The starting design was a 125-residue nanobody (VHH) modelled against a 1-deoxy-D-xylulose 5-phosphate reductoisomerase N-terminal domain-containing protein from a Chloroflexota bacterium, with all three CDRs gathered around the end of a target helix and the loops nearby. Nothing was measured at the bench, so every structure and every effect on binding here is a computed prediction.

The target, possibly one domain of the full protein: MVIKKKGLAILGSTGSIGTQTLDIVRSFPNNFKVIGLAANNNIACLKNQIEEFSPKSISFNPSSPNKHFLKHFSYSNILMEDMVKDPDVDIVIAATNGCSSLKPIIEAINSKKKNWSCK

The starting nanobody: QVQLVESGGGVVQTGDSLMLSCTVSGHISDDARLGWFRQTPRKQREFVAAIGRKRDITIYGNSVKGRFTVSRDNAKNMVYLRMNSLKPEDTAVYFCAVSQEPGGSPPNPDNYDYWGQGTQVTVSS

The predicted pose of the binder on its target:
């Protein structure tokens, strides 16, 4: 049986909701793939996430003092607006600035049957 | 169609080094990841290492960290696994694999679309 994976763009990937979303991706490898990871200043955490998931694109604060940790991966730093427009992105998880309203979206991802879309 | 052929397996002694090669034919996307797995007769396939096709991103299984090195030569369409300080526990059939899509976790074999036939590595006491 072939199930098409849903592509995720995770805005705020290093925060609480972002890391919980990645736990769901680990648990459902046949259903989800990480197309985009976007963080602000926690570049060390973003580096670890890139090493695991090898996303298609990344976005981060270009003024971050730790951006050199990402240099050897050869990613361009793209805008979040361009990341979410990628046709491979089916679901956008907006997890910036402590947004707690994303809990229903995470539960939909966890259940799979709800098929929520955030685009 | 992607085809993978492993070579370099054999019988070695505890403490020896060995290098496996994987020849990759066919189209591989820039977002692909190239992986190595191993299997003994009574266990599921164990993740060994992976490397990105375009990006210099590597990840290793815990049992091989510090001893094994994955590398690639895109000009030759080759993936390599250098295995140092071999132990009897490393005895297995080693498989090369390709995941064409970005964004999957490398240890999960379900994320890999194509697999080689495998090459036997036997480490004697």
């Amino acid at each position: 049986m072939v199930i098409k994976k849903k592509g995720l763009a995770i805005l705020g990937s290093t925060g609480s909701i972002g890391t919980q979303t990645l736990d769901i991706v680990r648990s459902f490898p046949n259903n989800f793939k990480v197309i985009g990871l976007a963080a602000n200043n926690n570049i060390a955490c973003l580096k670890n996430q890139i090493e695991e998931f090898s996303p298609k694109s990344i976005s981060f604060n270009p003024s971050s003092p730790n951006k050199h940790f990402l240099k050897h991966f050869s990613y361009s730093n793209i805008l979040m607006e361009d990341m979410v427009k990628d046709p491979d992105v089916d679901i956008v998880i907006a997890a910036t600035n402590g947004c707690s309203s994303l809990k229903p979206i995470i539960e939909a991802i966890n259940s799979k049957k709800k098929n929520w879309s955030c685009k | 169609q992607v085809q993978l052929v492993e070579s370099g397996g054999g019988v070695v002694q505890t403490g020896d080094s060995l290098m496996l090669s994987c020849t990759v034919s066919g189209h591989i996307s820039d977002d692909a990841r190239l992986g190595w797995f191993r299997q003994t007769p009574r266990k599921q396939r164990e993740f060994v290492a992976a490397i990105g096709r375009k990006r210099d991103i590597t990840i290793y299984g815990n049992s091989v960290k510090g001893r094994f090195t994955v590398s690639r030569d895109n000009a030759k369409n080759m993936v390599y696994l250098r295995m140092n300080s071999l132990k009897p526990e490393d005895t297995a059939v080693y498989f090369c694999a390709v995941s064409q899509e970005p964004g999957g976790s490398p240890p999960n074999p379900d994320n890999y679309d194509y697999w080689g036939q495998g090459t036997q590595v036997t480490v004697s006491s």

Numbering runs sequentially along each chain, with no antibody scheme. In CDR1, Arg33 hydrogen-bonded to target Ser54 and the backbone of Glu52 and Phe53. In CDR2, Arg55 reached the target's Ser74 and Tyr75, Ile57 lay against its Glu51 and Phe73, and Ile59 against its Glu52. In CDR3, Glu101 formed a salt bridge with target Lys33, Gly103 made main-chain hydrogen bonds with target Val34, Phe53 and Ser54, and Ser105 hydrogen-bonded to target Glu52.

The first design changed binder proline 107 to lysine and was predicted to bind more weakly than the start. Neither residue kept a contact with the target, so the contacts offer no explanation. Proline restricts the backbone and may have helped shape CDR3.

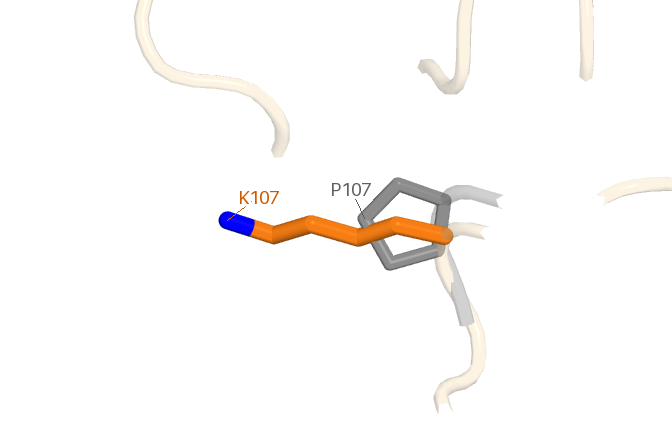
Proline 107 to lysine, with no target residue near enough to draw; close-ups show the old side chain in gray, the new in orange and target residues in blue. Here and below, any dashes link polar atoms that lie close in one sampled model; the description keeps to bonds found in a majority of the models.

Next, again from the start, came serine 105 to proline with aspartate 110 to isoleucine in CDR3. Predicted affinity decreased sharply. Ser105 had hydrogen-bonded to target Glu52, while Asp110 only grazed target Asn30, and the variant could not be placed reliably. Proline has neither a hydroxyl nor a backbone NH to donate, which makes it a plausible culprit, though the replacements were not separated.

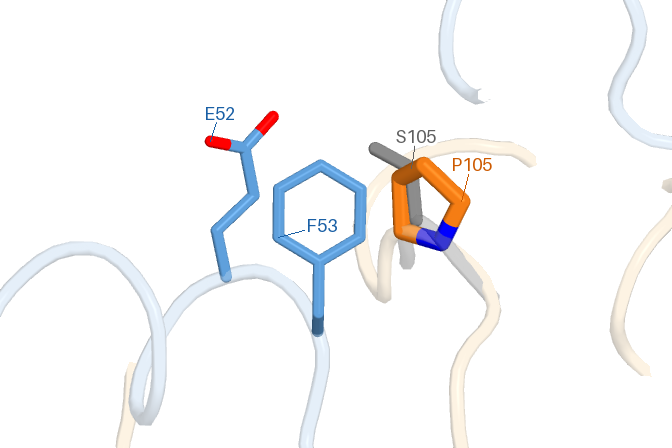
Serine 105 to proline, with target Glu52 and Phe53.

Changing binder serine 99 to isoleucine was predicted to be beneficial, and this design became the current lead. Position 99 had no lasting contact before or after, but others in CDR3 gained some: Ser105 against target Phe53, Asn111 against target Pro29, and a hydrogen bond from Asn108 to the backbone of target Arg26. The branched, hydrophobic side chain may have supported the loop from within.

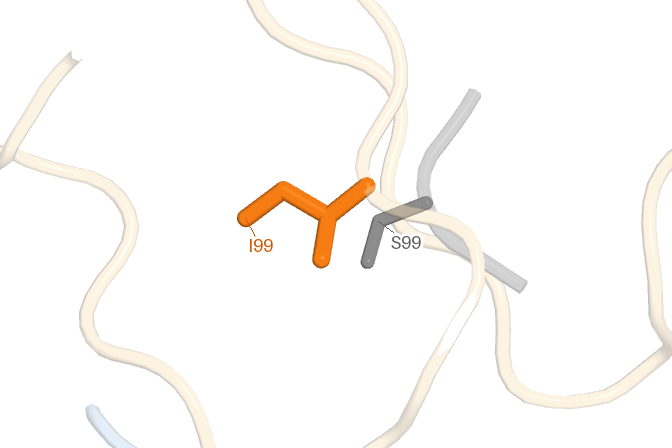
Serine 99 to isoleucine, with no target residue close enough to show.

With arginine 55 to lysine and isoleucine 57 to asparagine in CDR2, the modelled interface deteriorated relative to the current lead. Lys55 stayed against target Tyr75 but lacked arginine's hydrogen bond to the Ser74 backbone. Asn57 kept the packing on target Glu51 and Phe73 and added hydrogen bonds to Ser54 and the Ile50 backbone. Extra hydrogen bonds need not help, since polar groups give up water to make them, but either replacement could have been responsible.

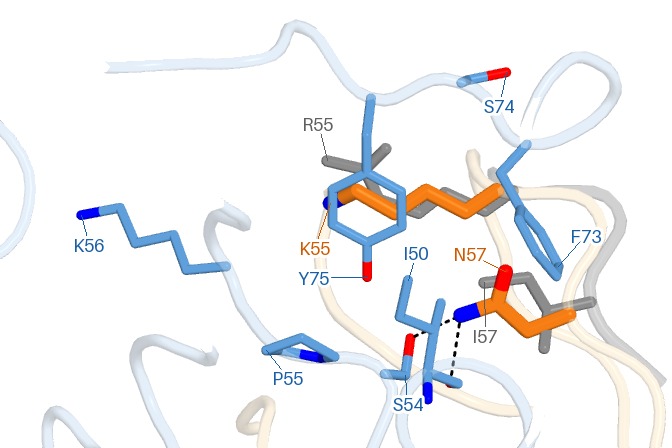
Arginine 55 to lysine and isoleucine 57 to asparagine, with target Ile50, Ser54, Phe73, Ser74 and Tyr75.

Binder glutamate 101 to asparagine, tried alone, was predicted to be strongly deleterious. Glutamate had both lain along target Lys33 and paired with its charge, whereas the shorter, neutral asparagine hardly reached it. CDR3 also lost the bonds from Gly103 to target Val34 and from Asn108 to target Arg26, along with Ser105's contact with target Phe53. This suggests that Glu101 anchored much of the loop.

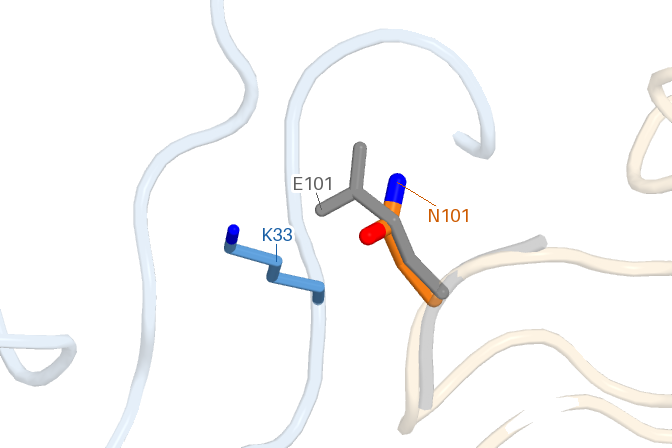
Glutamate 101 to asparagine, beside target Lys33.

A design combining binder arginine 55 to leucine and serine 105 to lysine was predicted to bind far more weakly. The old residues had hydrogen-bonded to the target's Ser74 backbone and Glu52, respectively, and no dependable arrangement emerged for the new ones. Leucine's side chain cannot hydrogen-bond, and lysine, although its charge suits a glutamate, may have been too long for the space serine filled.

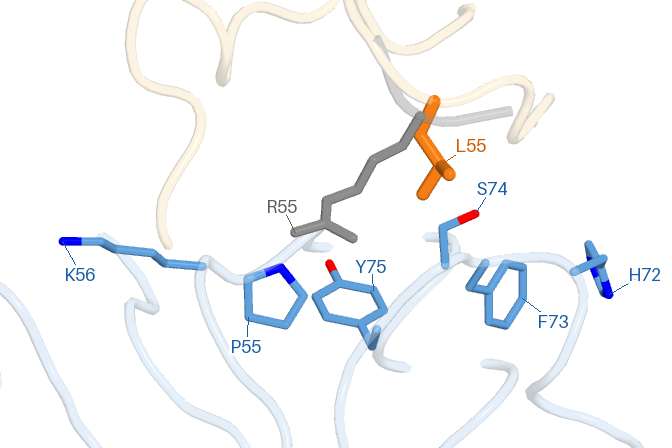
Arginine 55 to leucine, overlaid on the earlier design's pose, with target Phe73, Ser74 and Tyr75.

Trimming binder isoleucine 57 to valine decreased predicted affinity. Valine still met target Glu51 and Phe73 and also touched Ile50, so no lost contact accounts for the result. Being one carbon smaller, it perhaps filled this partly aromatic patch less well.

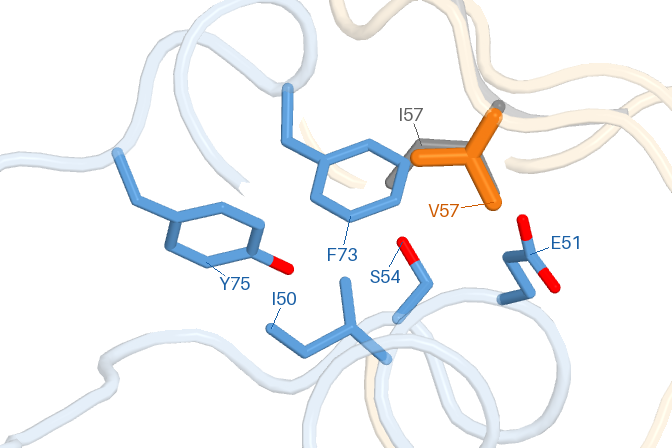
Isoleucine 57 to valine, with target Ile50, Glu51, Phe73 and Tyr75.

Glutamate 101 to valine and aspartate 110 to arginine, both in CDR3, were together predicted to be deleterious. Val101 still rested on target Lys33 but could form no salt bridge. Arg110 lay against target Pro29, as aspartate had in the current lead, and binder Arg33 gained a hydrogen bond to the target's Glu51 backbone. The setback was smaller than with Asn101, possibly because valine preserved the packing, though the second replacement clouds that comparison.

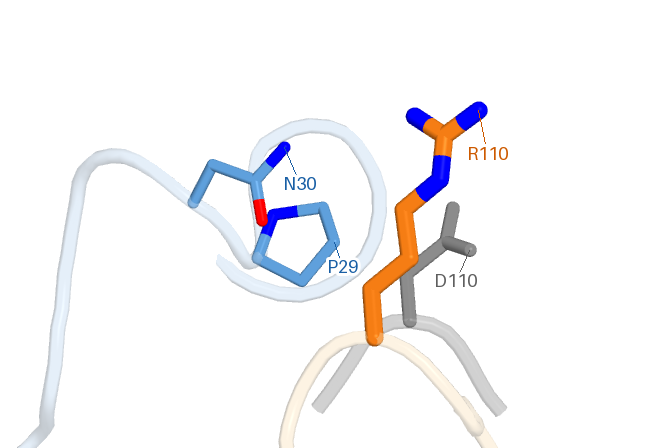
Aspartate 110 to arginine, with target Pro29 and Asn30.

The modelled interface deteriorated on changing binder isoleucine 59 to arginine. A positive charge near target Glu51 and Glu52 looks attractive, but arginine only brushed them and formed no salt bridge, where isoleucine had sat against Glu52. In CDR3, Ser105 lost its contact with target Phe53 and Asn108 its bond to target Arg26. Glutamate also offers a nonpolar stem, and packing seems to have been what counted here.

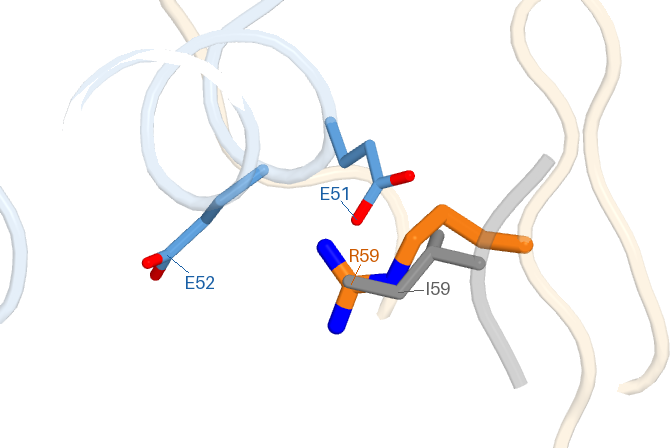
Isoleucine 59 to arginine, with target Glu51 and Glu52.

Glycine 103 to lysine plus serine 105 to tryptophan in CDR3 brought a large decrease in predicted affinity. Gly103 had bonded backbone to backbone with target Val34 and Phe53, and Ser105 had nestled against target Glu52 and Phe53. The variant had no trustworthy placement. A loop lying this close probably had little room for one or both of the bulky side chains.

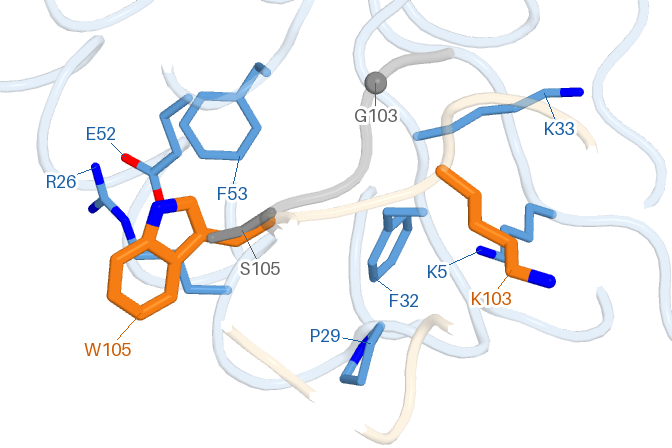
Glycine 103 to lysine and serine 105 to tryptophan, overlaid on the earlier design's pose, with target residues including Lys33, Glu52 and Phe53.

Binder aspartate 56 to glycine with proline 106 to histidine was predicted to bind more tightly, and both joined Ile99 in the current lead. Asp56 had only skimmed target His72 and Phe73, and glycine made no lasting contact, but neighbouring Arg55 now also rested on target Ser74. His106 kept proline's packing against target Glu52 and added a main-chain hydrogen bond to it. Removing proline frees a backbone NH, which could explain that bond, although either replacement may have contributed to the gain.

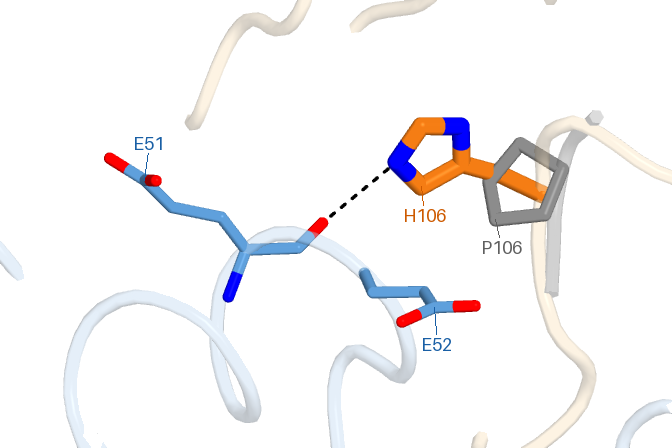
Proline 106 to histidine, with target Glu51 and Glu52.

The next design changed binder glycine 52 to serine and histidine 106 to alanine. The modelled interface improved greatly, making this the current lead. Ser52 made a faint contact with target Ser54, where glycine had made none. Ala106 gave up the packing on target Glu52 but kept the main-chain bond, so that bond did not require histidine. Binder Ile57 gained contact with target Tyr75 and binder Ile59 with target Glu52, while Asn108 of CDR3 left target Pro29. CDR2 may have seated more closely, but the credit cannot be divided between the replacements.

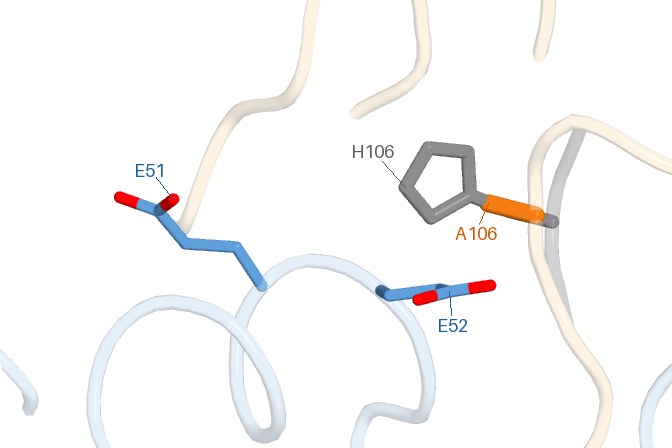
Histidine 106 to alanine, with target Glu51 and Glu52.

Binder arginine 53 to tryptophan was predicted to be neutral and was not kept. Neither side chain engaged the target consistently, which probably explains why so drastic a change in CDR2 mattered so little.

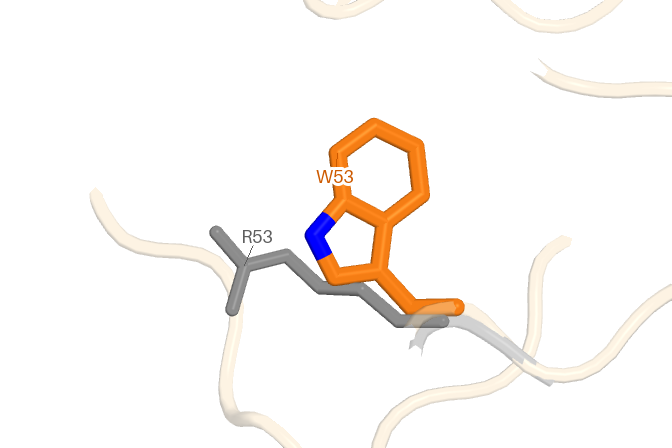
Arginine 53 to tryptophan, with no target residue within drawing range.

Pairing binder isoleucine 59 to threonine with asparagine 108 to histidine made the modelled interface deteriorate markedly. Ile59 had lain against target Glu51 and Glu52, whereas threonine scarcely reached Glu51. His108 rested on target Pro29 and lacked the hydrogen bond to the Arg26 backbone. The nanobody shifted, and its Gly104 picked up main-chain bonds to target Val34 and Phe53, but in CDR2 Arg55 lost its bond to target Ser74 and Ile57 its contact with target Tyr75. The new bonds apparently did not make up for those losses.

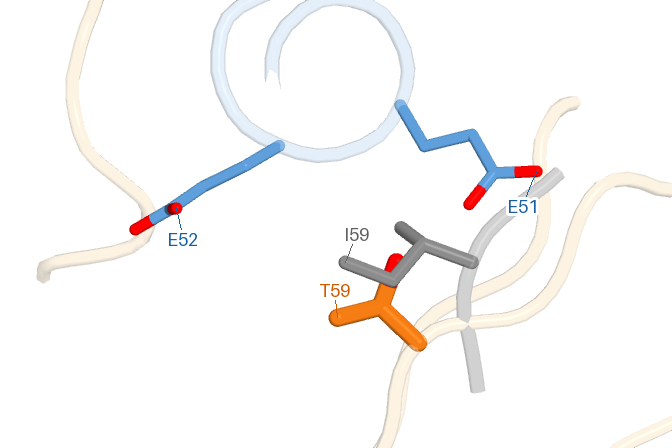
Isoleucine 59 to threonine, with target Glu51 and Glu52.

Glycine 103 to methionine together with asparagine 108 to leucine, in CDR3, was predicted to be highly deleterious. The original residues had bonded to the target backbone, Gly103 at Val34 and Phe53 and Asn108 at Arg26, and the variant found no convincing position. Crowding at 103 would fit the earlier lysine result, though leucine's lack of a hydrogen-bonding side chain could also have mattered.

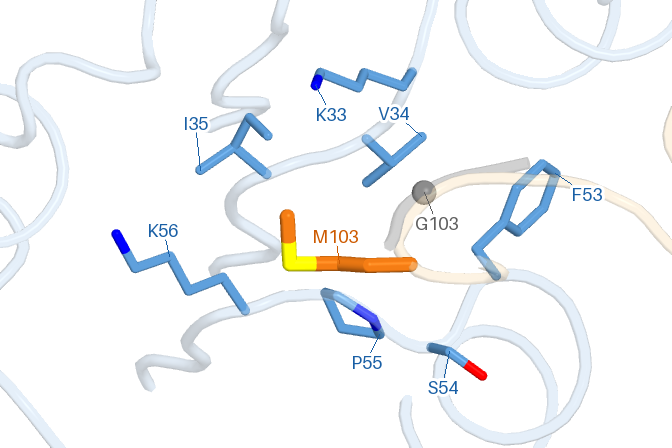
Glycine 103 to methionine, with target Lys33, Val34, Phe53 and Ser54.

For binder arginine 55 to isoleucine with glycine 104 to tyrosine, predicted affinity decreased steeply. Ile55 still lay against target Ser74 and Tyr75 but made no hydrogen bond. Gly104 had hardly met the target, while tyrosine leaned on its Lys5 and Lys33 and bonded through the backbone to its Phe53. Further along CDR3, Asn108 let go of target Arg26 and Asp110 of target Pro29. The missing arginine bond, a loop displaced by the ring, or both could explain the result.

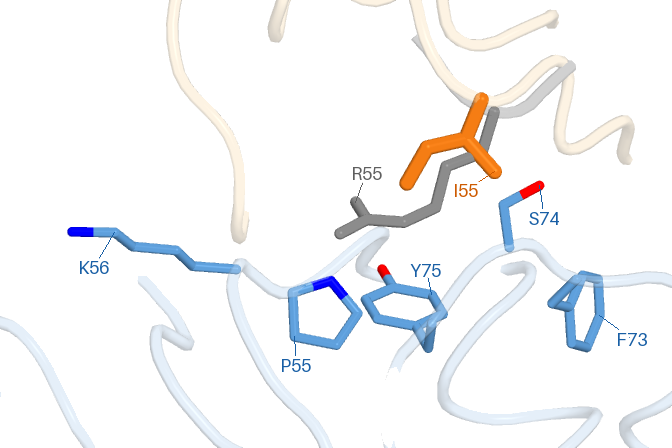
Arginine 55 to isoleucine, with target Phe73, Ser74 and Tyr75.

The best design overall carried glycine 52 to serine, aspartate 56 to glycine, serine 99 to isoleucine and proline 106 to alanine, the last by way of histidine. It was predicted to bind far more tightly than the start, and its interface was modelled with confidence.

Its sequence: QVQLVESGGGVVQTGDSLMLSCTVSGHISDDARLGWFRQTPRKQREFVAAISRKRGITIYGNSVKGRFTVSRDNAKNMVYLRMNSLKPEDTAVYFCAVIQEPGGSAPNPDNYDYWGQGTQVTVSS

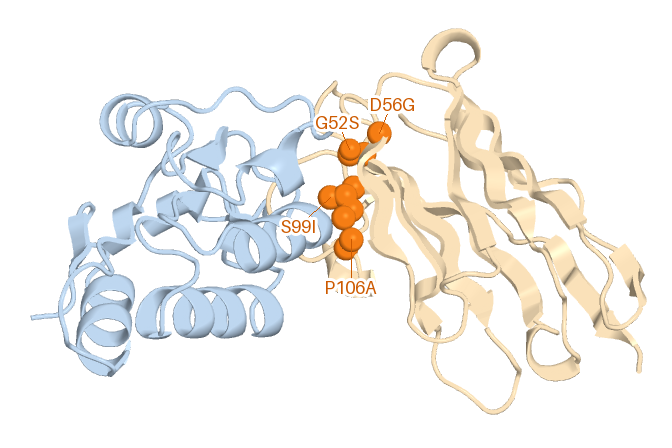
The whole final complex, with the target in pale blue, the binder in pale orange and side chains that differ from the start as orange spheres.

For this target, the predictions favored a CDR3 lying close enough to bond backbone to backbone. That meant an acidic Glu101 facing target Lys33, glycine at 103 against target Val34 and Phe53, a small hydrogen-bonding Ser105 at target Glu52, and Asn108 reaching the target's Arg26 backbone. In CDR2 they favored arginine at 55 for the target's Ser74 backbone and hydrophobic isoleucines at 57 and 59 over target Glu51, Glu52, Phe73 and Tyr75. Single replacements support the choices at 57, 59 and 101, while the others rest on paired changes. Binder Arg33 and Asn111 also supplied hydrogen bonds but were never varied.

The predicted gains came around those anchors, from isoleucine at binder position 99 and, in combination, Ser52, Gly56 and a small residue with a free backbone NH at 106. The predictions argued against losing the charge at 101, adding bulk at 103 to 105, shortening Ile57, replacing Pro107 with lysine, or swapping Ile59 for arginine just because the target surface nearby is acidic.